The target was a bacterial glycosyltransferase family 1 protein.

Target sequence: MRRRFMVCVDNRGYESSLEIRKLYEVLIDRVVEKHHQVRVIDESGEDYLYPEKFFAPVRLPHVTKEKLELMSA

Starting nanobody sequence: EVQLVESGGGVVQPGGSLRLSCAASGFAIEDFSMKWYRQAAGIERELIARIITPGRISYVDSVKGRFTISRDNSENTMYLQMNSLRAEDTGLYYCAKRESPGPLDPPEYIWGQGTLVTVSS

In silico complex, binder last:
């Protein structure tokens, strides 16, 4: 599965789990996409469902994506 | 129907090796966080290894360097390679699919039936 990242733009109600302006790895989950949710590996290191509106898509240059993947490995 | 079936358990001597398998059906194993747990007699089931993506694997300290979790997506199967086994590794080993709710909800698990590992001299 390809690794995707999104930026957190809202963390109301989840301030201990998400930081605004931080990138998070997102797992593709087609069931929850129909319910406006995203599956995110948050600050706990576990994956959870979050409202999709808390995140914005990012377009990462290839070198940036590679560096982020090495850091999370 | 979602099912997990563990296999590969058995009796080995200390220092030996075993490879456990967790065959999944009803879902694609690569799409979910998967875990191995073990339960010794009279003790709570404990997490020993976790895989979320190929780049996010973790182990409890007691098995680090000895156990390796992996997945074969074409066979829809997760593995636990166990090396340098010790008597304290004896127990019933379960794989689990983690249901990933919102962060304020308790997680739910789908379990296999378990496979018994006995390490004895």
């Amino acid at each position: 599965m390809r690794r995707r990242f999104m930026v957190c733009v809202d963390n109301r109600g989840y301030e201990s789990s998400l930081e605004i302006r931080k990138l998070y790895e997102v797992l593709i989950d087609r069931v929850v996409e129909k319910h406006h949710q995203v599956r995110v590996i948050d600050e706990s290191g576990e994956d959870y469902l979050y409202p999709e509106k808390f995140f914005a898509p990012v377009r990462l240059p290839h070198v940036t994506k590679e560096k982020l993947e090495l850091m999370s490995a | 129907e979602v099912q997990l079936v563990e296999s590969g358990g058995g009796v080995v001597q200390p220092g030996g090796s075993l490879r456990l398998s967790c065959a999944a059906s009803g879902f694609a194993i690569e799409d979910f966080s998967m875990k191995w747990y073990r339960q010794a007699a009279g003790i709570e089931r404990e997490l020993i290894a976790r895989i979320i993506t190929p780049g996010r694997i973790s182990y409890v300290d007691s098995v680090k360097g000895r156990f390796t979790i992996s997945r074969d997506n074409s066979e829809n199967t997760m593995y636990l390679q166990m090396n340098s086994l010790r008597a304290e590794d004896t127990g019933l080993y379960y794989c689990a699919k983690r249901e990933s709710p919102g962060p304020l909800d308790p997680p739910e698990y789908i379990w296999g039936q378990g496979t018994l590992v006995t390490v004895s001299s």

All structures and outcomes described here were computed predictions, and none was measured in an experiment.

The first mutant carried R98I in the nanobody's CDR3 loop (residues are numbered sequentially along each chain). R98 formed salt bridges with the target's E46 and D47, lay against E46, and hydrogen-bonded to Y48 and the backbone of D47. The edit was predicted to be harmful relative to the starting design, which served as the baseline. The mutant could not be placed on the target with confidence. Isoleucine has neither a charge nor a side-chain hydrogen bond donor, so it probably had little to offer this acidic stretch.

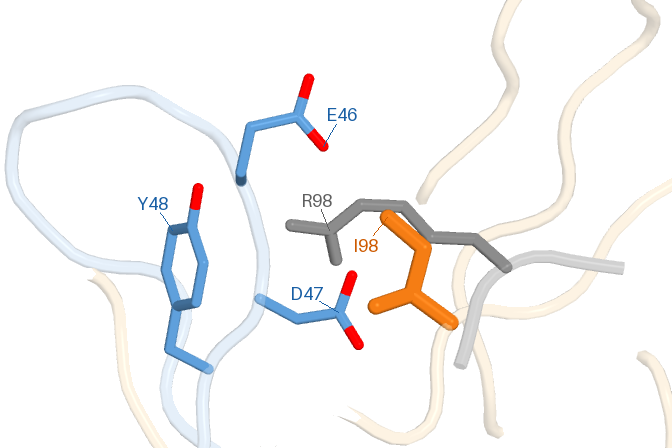
R98I beside the target's E46, D47 and Y48, with the old side chain in gray, the new one in orange and target residues in blue. Dashes in these pictures mark polar contacts in a single prediction; a bond that most other predictions lack is treated as absent in the text.

R50W changed a CDR2 arginine that rested against the target's E46 and formed a salt bridge with it. This mutant came out behind in the prediction, and no reliable binding arrangement emerged. The edit removed a charge, but it also introduced a broad, rigid ring, which may have been hard to accommodate so close to E46.

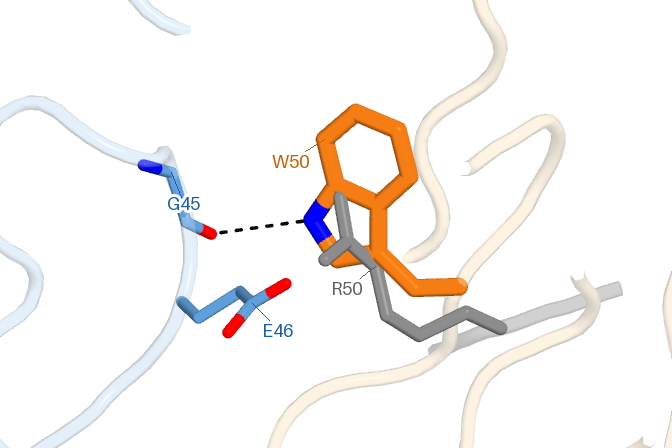
R50W with the target's G45 and E46.

In CDR3, P103 nestled against three target tyrosines, Y14, Y48 and Y50. Replacing it with phenylalanine, P103F, brought a predicted loss and left the nanobody's position uncertain. An aromatic ring might seem a natural partner for tyrosines, but proline also stacks well on aromatic faces. It takes less room and stiffens the loop, and either property could have mattered here.

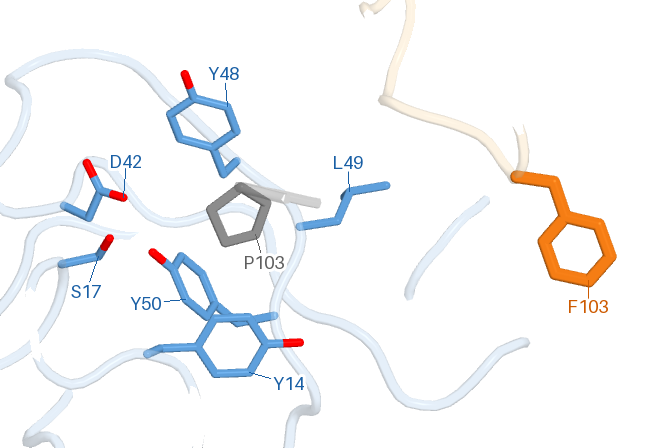
P103F overlaid on the baseline pose, among the target's Y14, Y48 and Y50.

I52S put a small polar residue in place of a CDR2 isoleucine that leaned on the target's I41. The prediction put it behind the baseline. There was no dependable structure from which to read new contacts, but serine was plausibly too short either to keep the packing or to reach another partner in compensation.

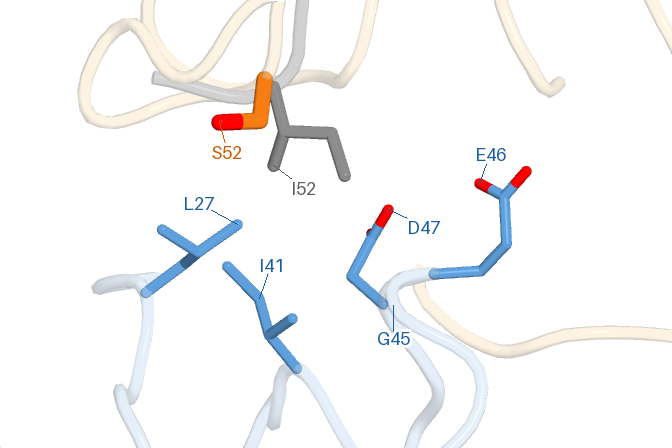
I52S superimposed on the baseline pose, near the target's I41, G45 and E46.

S100P altered a CDR3 serine that sat against the target's R39 and D47 and hydrogen-bonded to both. The edit was predicted to be harmless, though it offered no advantage and was not kept. The nanobody adopted a different pose, in which P100 only grazed the target's Y48. Because the whole arrangement had shifted, the tie said little about what the serine's hydrogen bonds were worth in the original one.

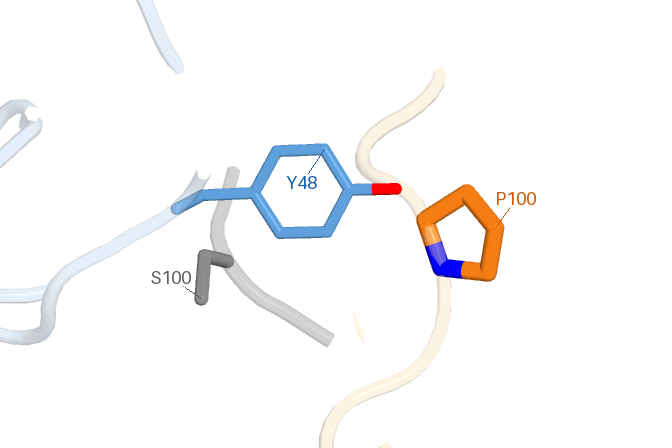
S100P near the target's Y48, with the baseline nanobody laid onto the mutant's pose.

R98Y exchanged the arginine that engaged the target's E46, D47 and Y48 for a tyrosine. The result was a predicted loss, without a trustworthy model of the complex. Tyrosine is large and can donate a hydrogen bond, but it is neutral and far less flexible than arginine. Size and a polar tip were apparently not enough beside these carboxylates.

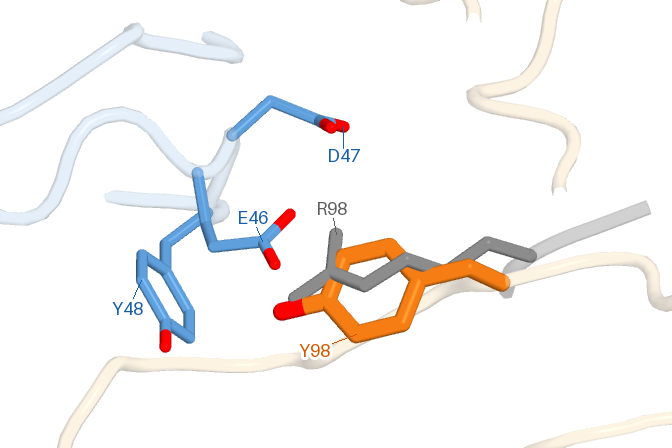
R98Y alongside the target's E46, D47 and Y48.

With R98P, proline took the place of the same arginine, the salt-bridge partner of the target's E46 and D47. This was predicted to be harmful, and where the mutant would sit remained unclear. Proline could not supply arginine's charge or reach, and its constrained backbone may also have disturbed the base of CDR3.

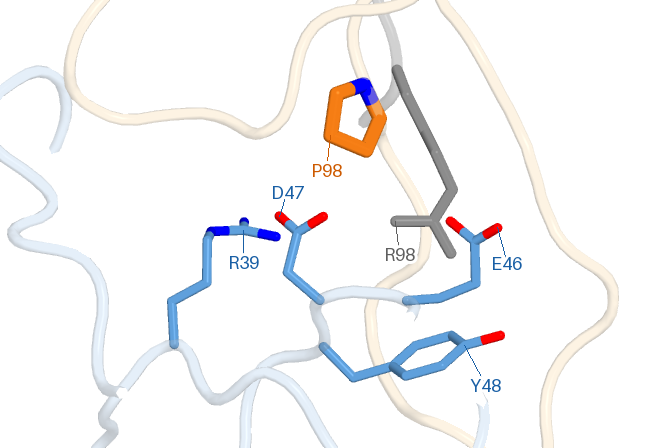
R98P with the target's R39, E46, D47 and Y48.

T53K lengthened a CDR2 residue that made only glancing contact with the target's R3, E25 and L27. The mutant fell behind in the prediction, and its contacts could not be assigned with any confidence. Lysine might in principle have paired with E25, but the positive R3 and hydrophobic L27 were also close. A long, charged side chain was probably a poor substitute for compact threonine in such surroundings.

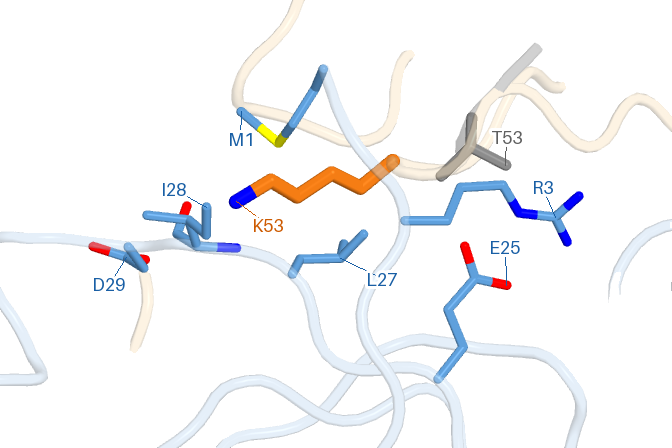
T53K placed on the baseline pose, near the target's R3, E25 and L27.

R98E reversed the charge of the nanobody residue that paired with the target's E46 and D47 and hydrogen-bonded to Y48. It came out behind, and the prediction did not settle on a convincing complex. Glutamate would be expected to repel those acidic neighbors. Since isoleucine, tyrosine and proline had also lost ground here, the simplest reading was that the site favored arginine's combination of positive charge, length and hydrogen bonding.

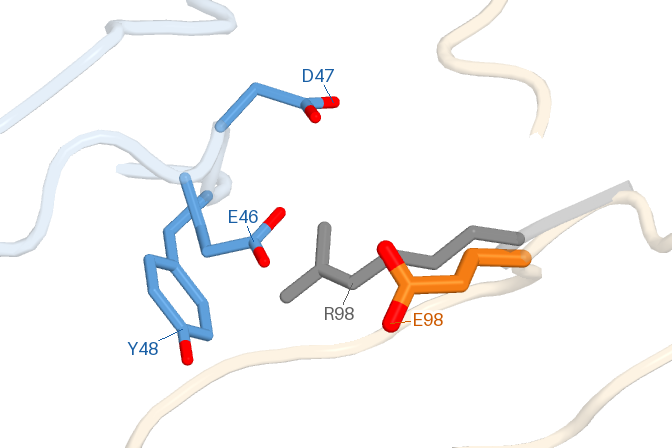
R98E overlaid on the baseline pose, next to the target's E46, D47 and Y48.

In CDR1, E30 just brushed the target's M1, and E30W put a much larger, mostly hydrophobic side chain there. The edit was a predicted loss, with no well-defined placement on the target. So faint an original contact did not explain the result, although an effect of tryptophan on the loop's shape was one possibility.

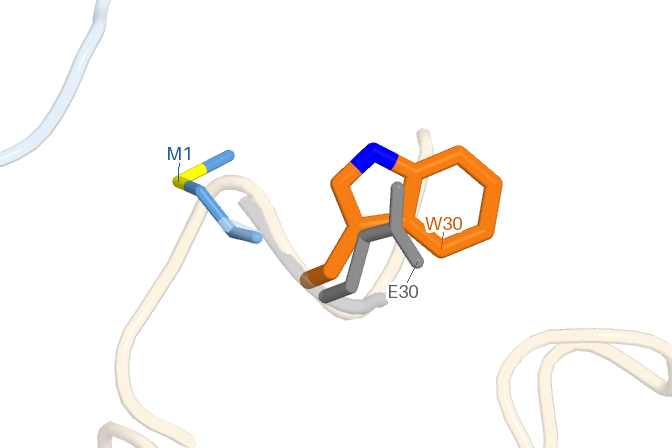
E30W superimposed on the baseline pose, with the target's M1.

P103Y introduced a tyrosine where the nanobody's proline met the target's Y14, Y48 and Y50. It was predicted to be harmful, and the binding geometry was unresolved. Phenylalanine and tyrosine had thus both fallen short, suggesting that this aromatic patch suited proline's small, rigid ring better than a large one, with or without a hydroxyl.

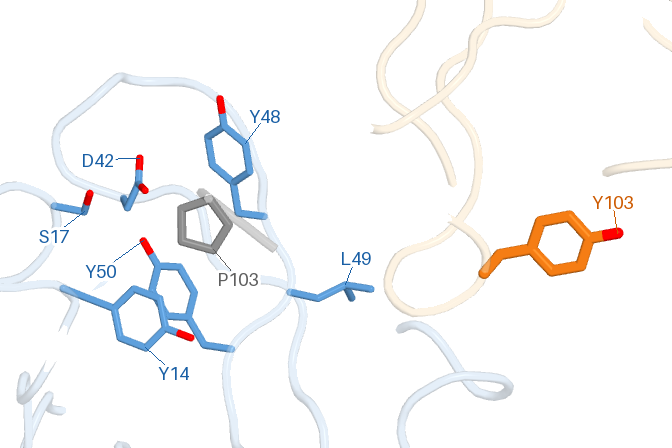
P103Y laid onto the baseline pose, among the target's Y14, Y48 and Y50.

G55P changed a CDR2 glycine that lightly touched the target's R3, S72 and A73. In the prediction, the mutant trailed the baseline and found no clear seat on the target. Those slight contacts offered little explanation. Glycine can adopt backbone angles that proline cannot, so the cost may have come from reshaping the CDR2 turn.

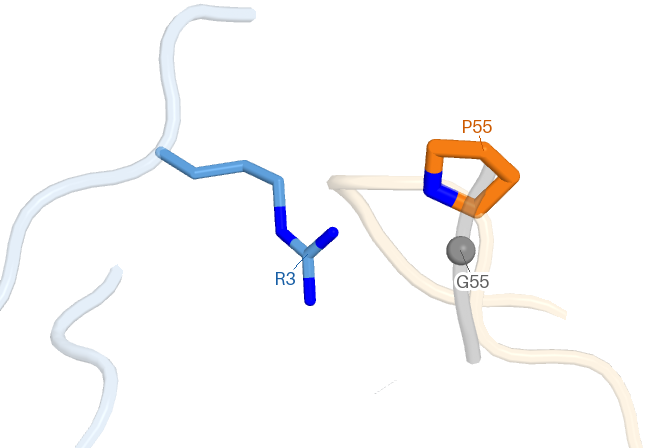
G55P overlaid on the baseline pose, beside the target's R3.

R50L substituted leucine for the arginine that lay against the target's E46 and paired with its charge. The prediction showed neither a clear gain nor a clear loss, so the starting design remained the baseline. L50 made no consistent contact with the target. The salt bridge from this position therefore seemed dispensable, perhaps because the nanobody's K35 and R98 could also pair with E46. That pointed to tryptophan's bulk or shape as the likelier trouble with R50W.

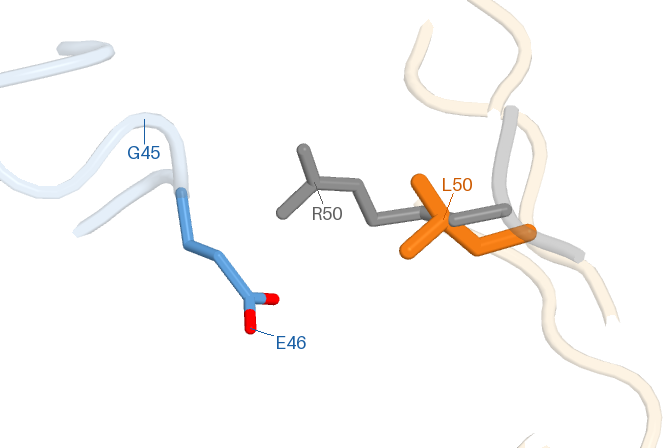
R50L with the target's G45 and E46.

I52N placed an amide where the nanobody's isoleucine had packed against the target's I41. It was predicted to be helpful and became the new baseline. N52 hydrogen-bonded to the backbone of the target's G45, and nearby contacts rearranged. The nanobody's S33 gained a hydrogen bond to E46 and its P54 settled against I41, while its R56 lost both a salt bridge with E25 and contact with I41. Asparagine reaches farther than serine, which may explain why these two polar replacements fared so differently.

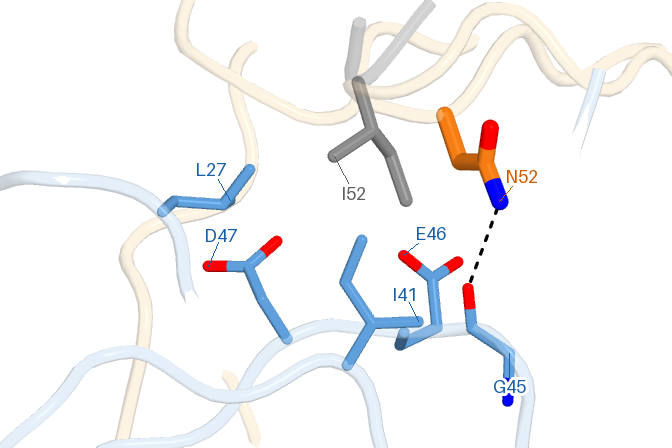
I52N among the target's L27, I41, G45, E46 and D47.

In the baseline carrying N52, the neighboring T53 rested on the target's L27. T53V, which swapped its hydroxyl for a methyl group, came out ahead in the prediction and was carried forward. V53 lay against the same leucine, so no new partner accounted for the gain. Most likely, valine preserved threonine's branched shape while presenting a fully nonpolar surface to a hydrophobic neighbor.

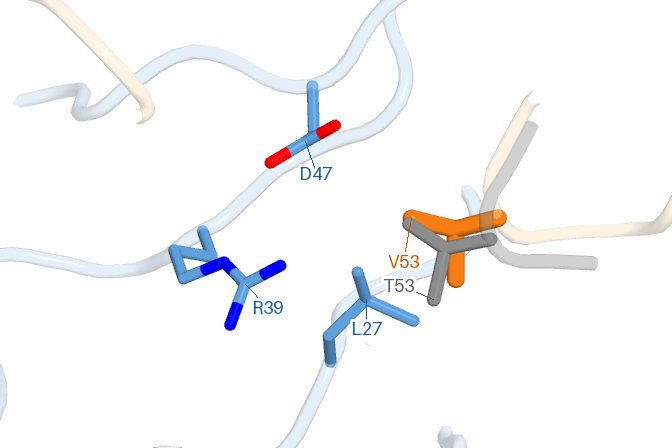
T53V with the target's L27, R39 and D47.

V53Y then replaced that valine, in contact with the target's L27, with an aromatic side chain. The predicted loss was large, and valine stayed. Y53 packed against both M1 and L27 of the target, but the nanobody's N52 lost its hydrogen bond to the G45 backbone. The bigger ring may have pushed CDR2 out of position, a reminder that extra contact at one residue can come at a neighbor's expense.

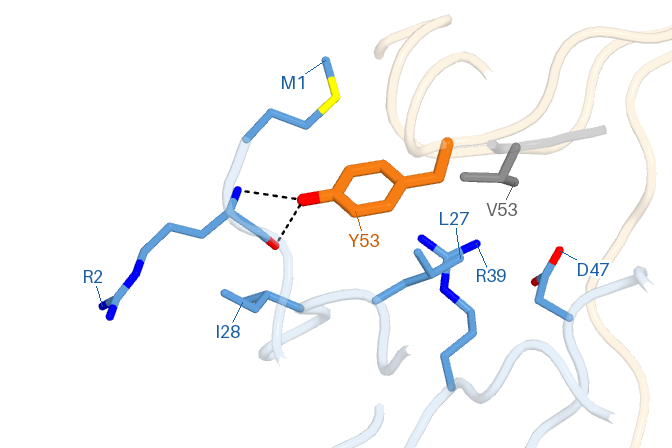
V53Y near the target's M1, L27, R39 and D47.

P101E changed a CDR3 proline that lay against the target's Y48 and shared a backbone-to-backbone hydrogen bond with L49. Compared with the baseline carrying I52N/T53V, it was a predicted gain, and it was kept. E101 retained the backbone bond, packed against L49 and formed a salt bridge with the target's R39. Elsewhere, the nanobody's R50 gained a hydrogen bond to the G45 backbone, and its D31 lost a backbone hydrogen bond to R39. Its R98 shifted its packing from E46 to Y48 and gave up the salt bridge with D47. The new charge pair with R39 probably helped to outweigh those losses.

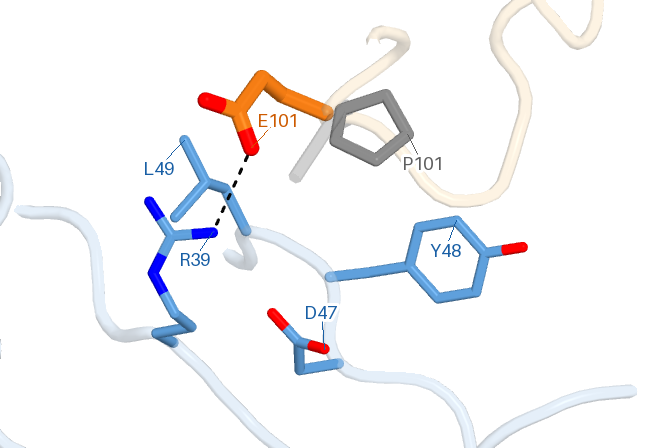
P101E beside the target's R39, D47, Y48 and L49.

The best design overall carried I52N/T53V/P101E. It came out far ahead of the starting nanobody in the prediction, with a confidently modelled interface.

Final nanobody sequence: EVQLVESGGGVVQPGGSLRLSCAASGFAIEDFSMKWYRQAAGIERELIARINVPGRISYVDSVKGRFTISRDNSENTMYLQMNSLRAEDTGLYYCAKRESEGPLDPPEYIWGQGTLVTVSS

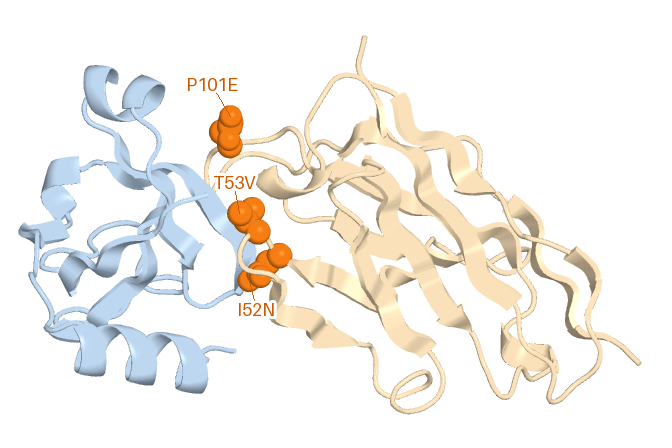
The whole final complex, with the target in pale blue, the nanobody in pale orange and the side chains changed by I52N/T53V/P101E as orange spheres.

Taken together, the predictions favored a binder that met the target's stretch from G45 to L49 with positive charge and well-placed hydrogen bonds. The nanobody's K35, R50 and R98 formed salt bridges with the target's E46, and its S33 added a hydrogen bond. Arginine was preferred at 98 over every replacement tried, whereas position 50 tolerated leucine. The target's backbone was a partner too, with asparagine at binder position 52 reaching G45, R98 reaching D47, and the main chain of residue 101 pairing with L49. Glutamate was favored over proline at 101, where it could meet the target's R39.

Around this polar center, the predictions favored compact nonpolar side chains: valine at binder position 53 against the target's M1 and L27, and proline at 103 against Y14, Y48 and Y50. The nanobody's P54 added packing against R3 and I41, and its L104 against Y14, though neither position was varied. The edits to avoid were large aromatic rings at binder positions 30, 50, 53 and 103, lysine at 53, serine at 52, proline in place of G55, and the removal of R98. In these models, the target rewarded side chains that matched its local chemistry without crowding it.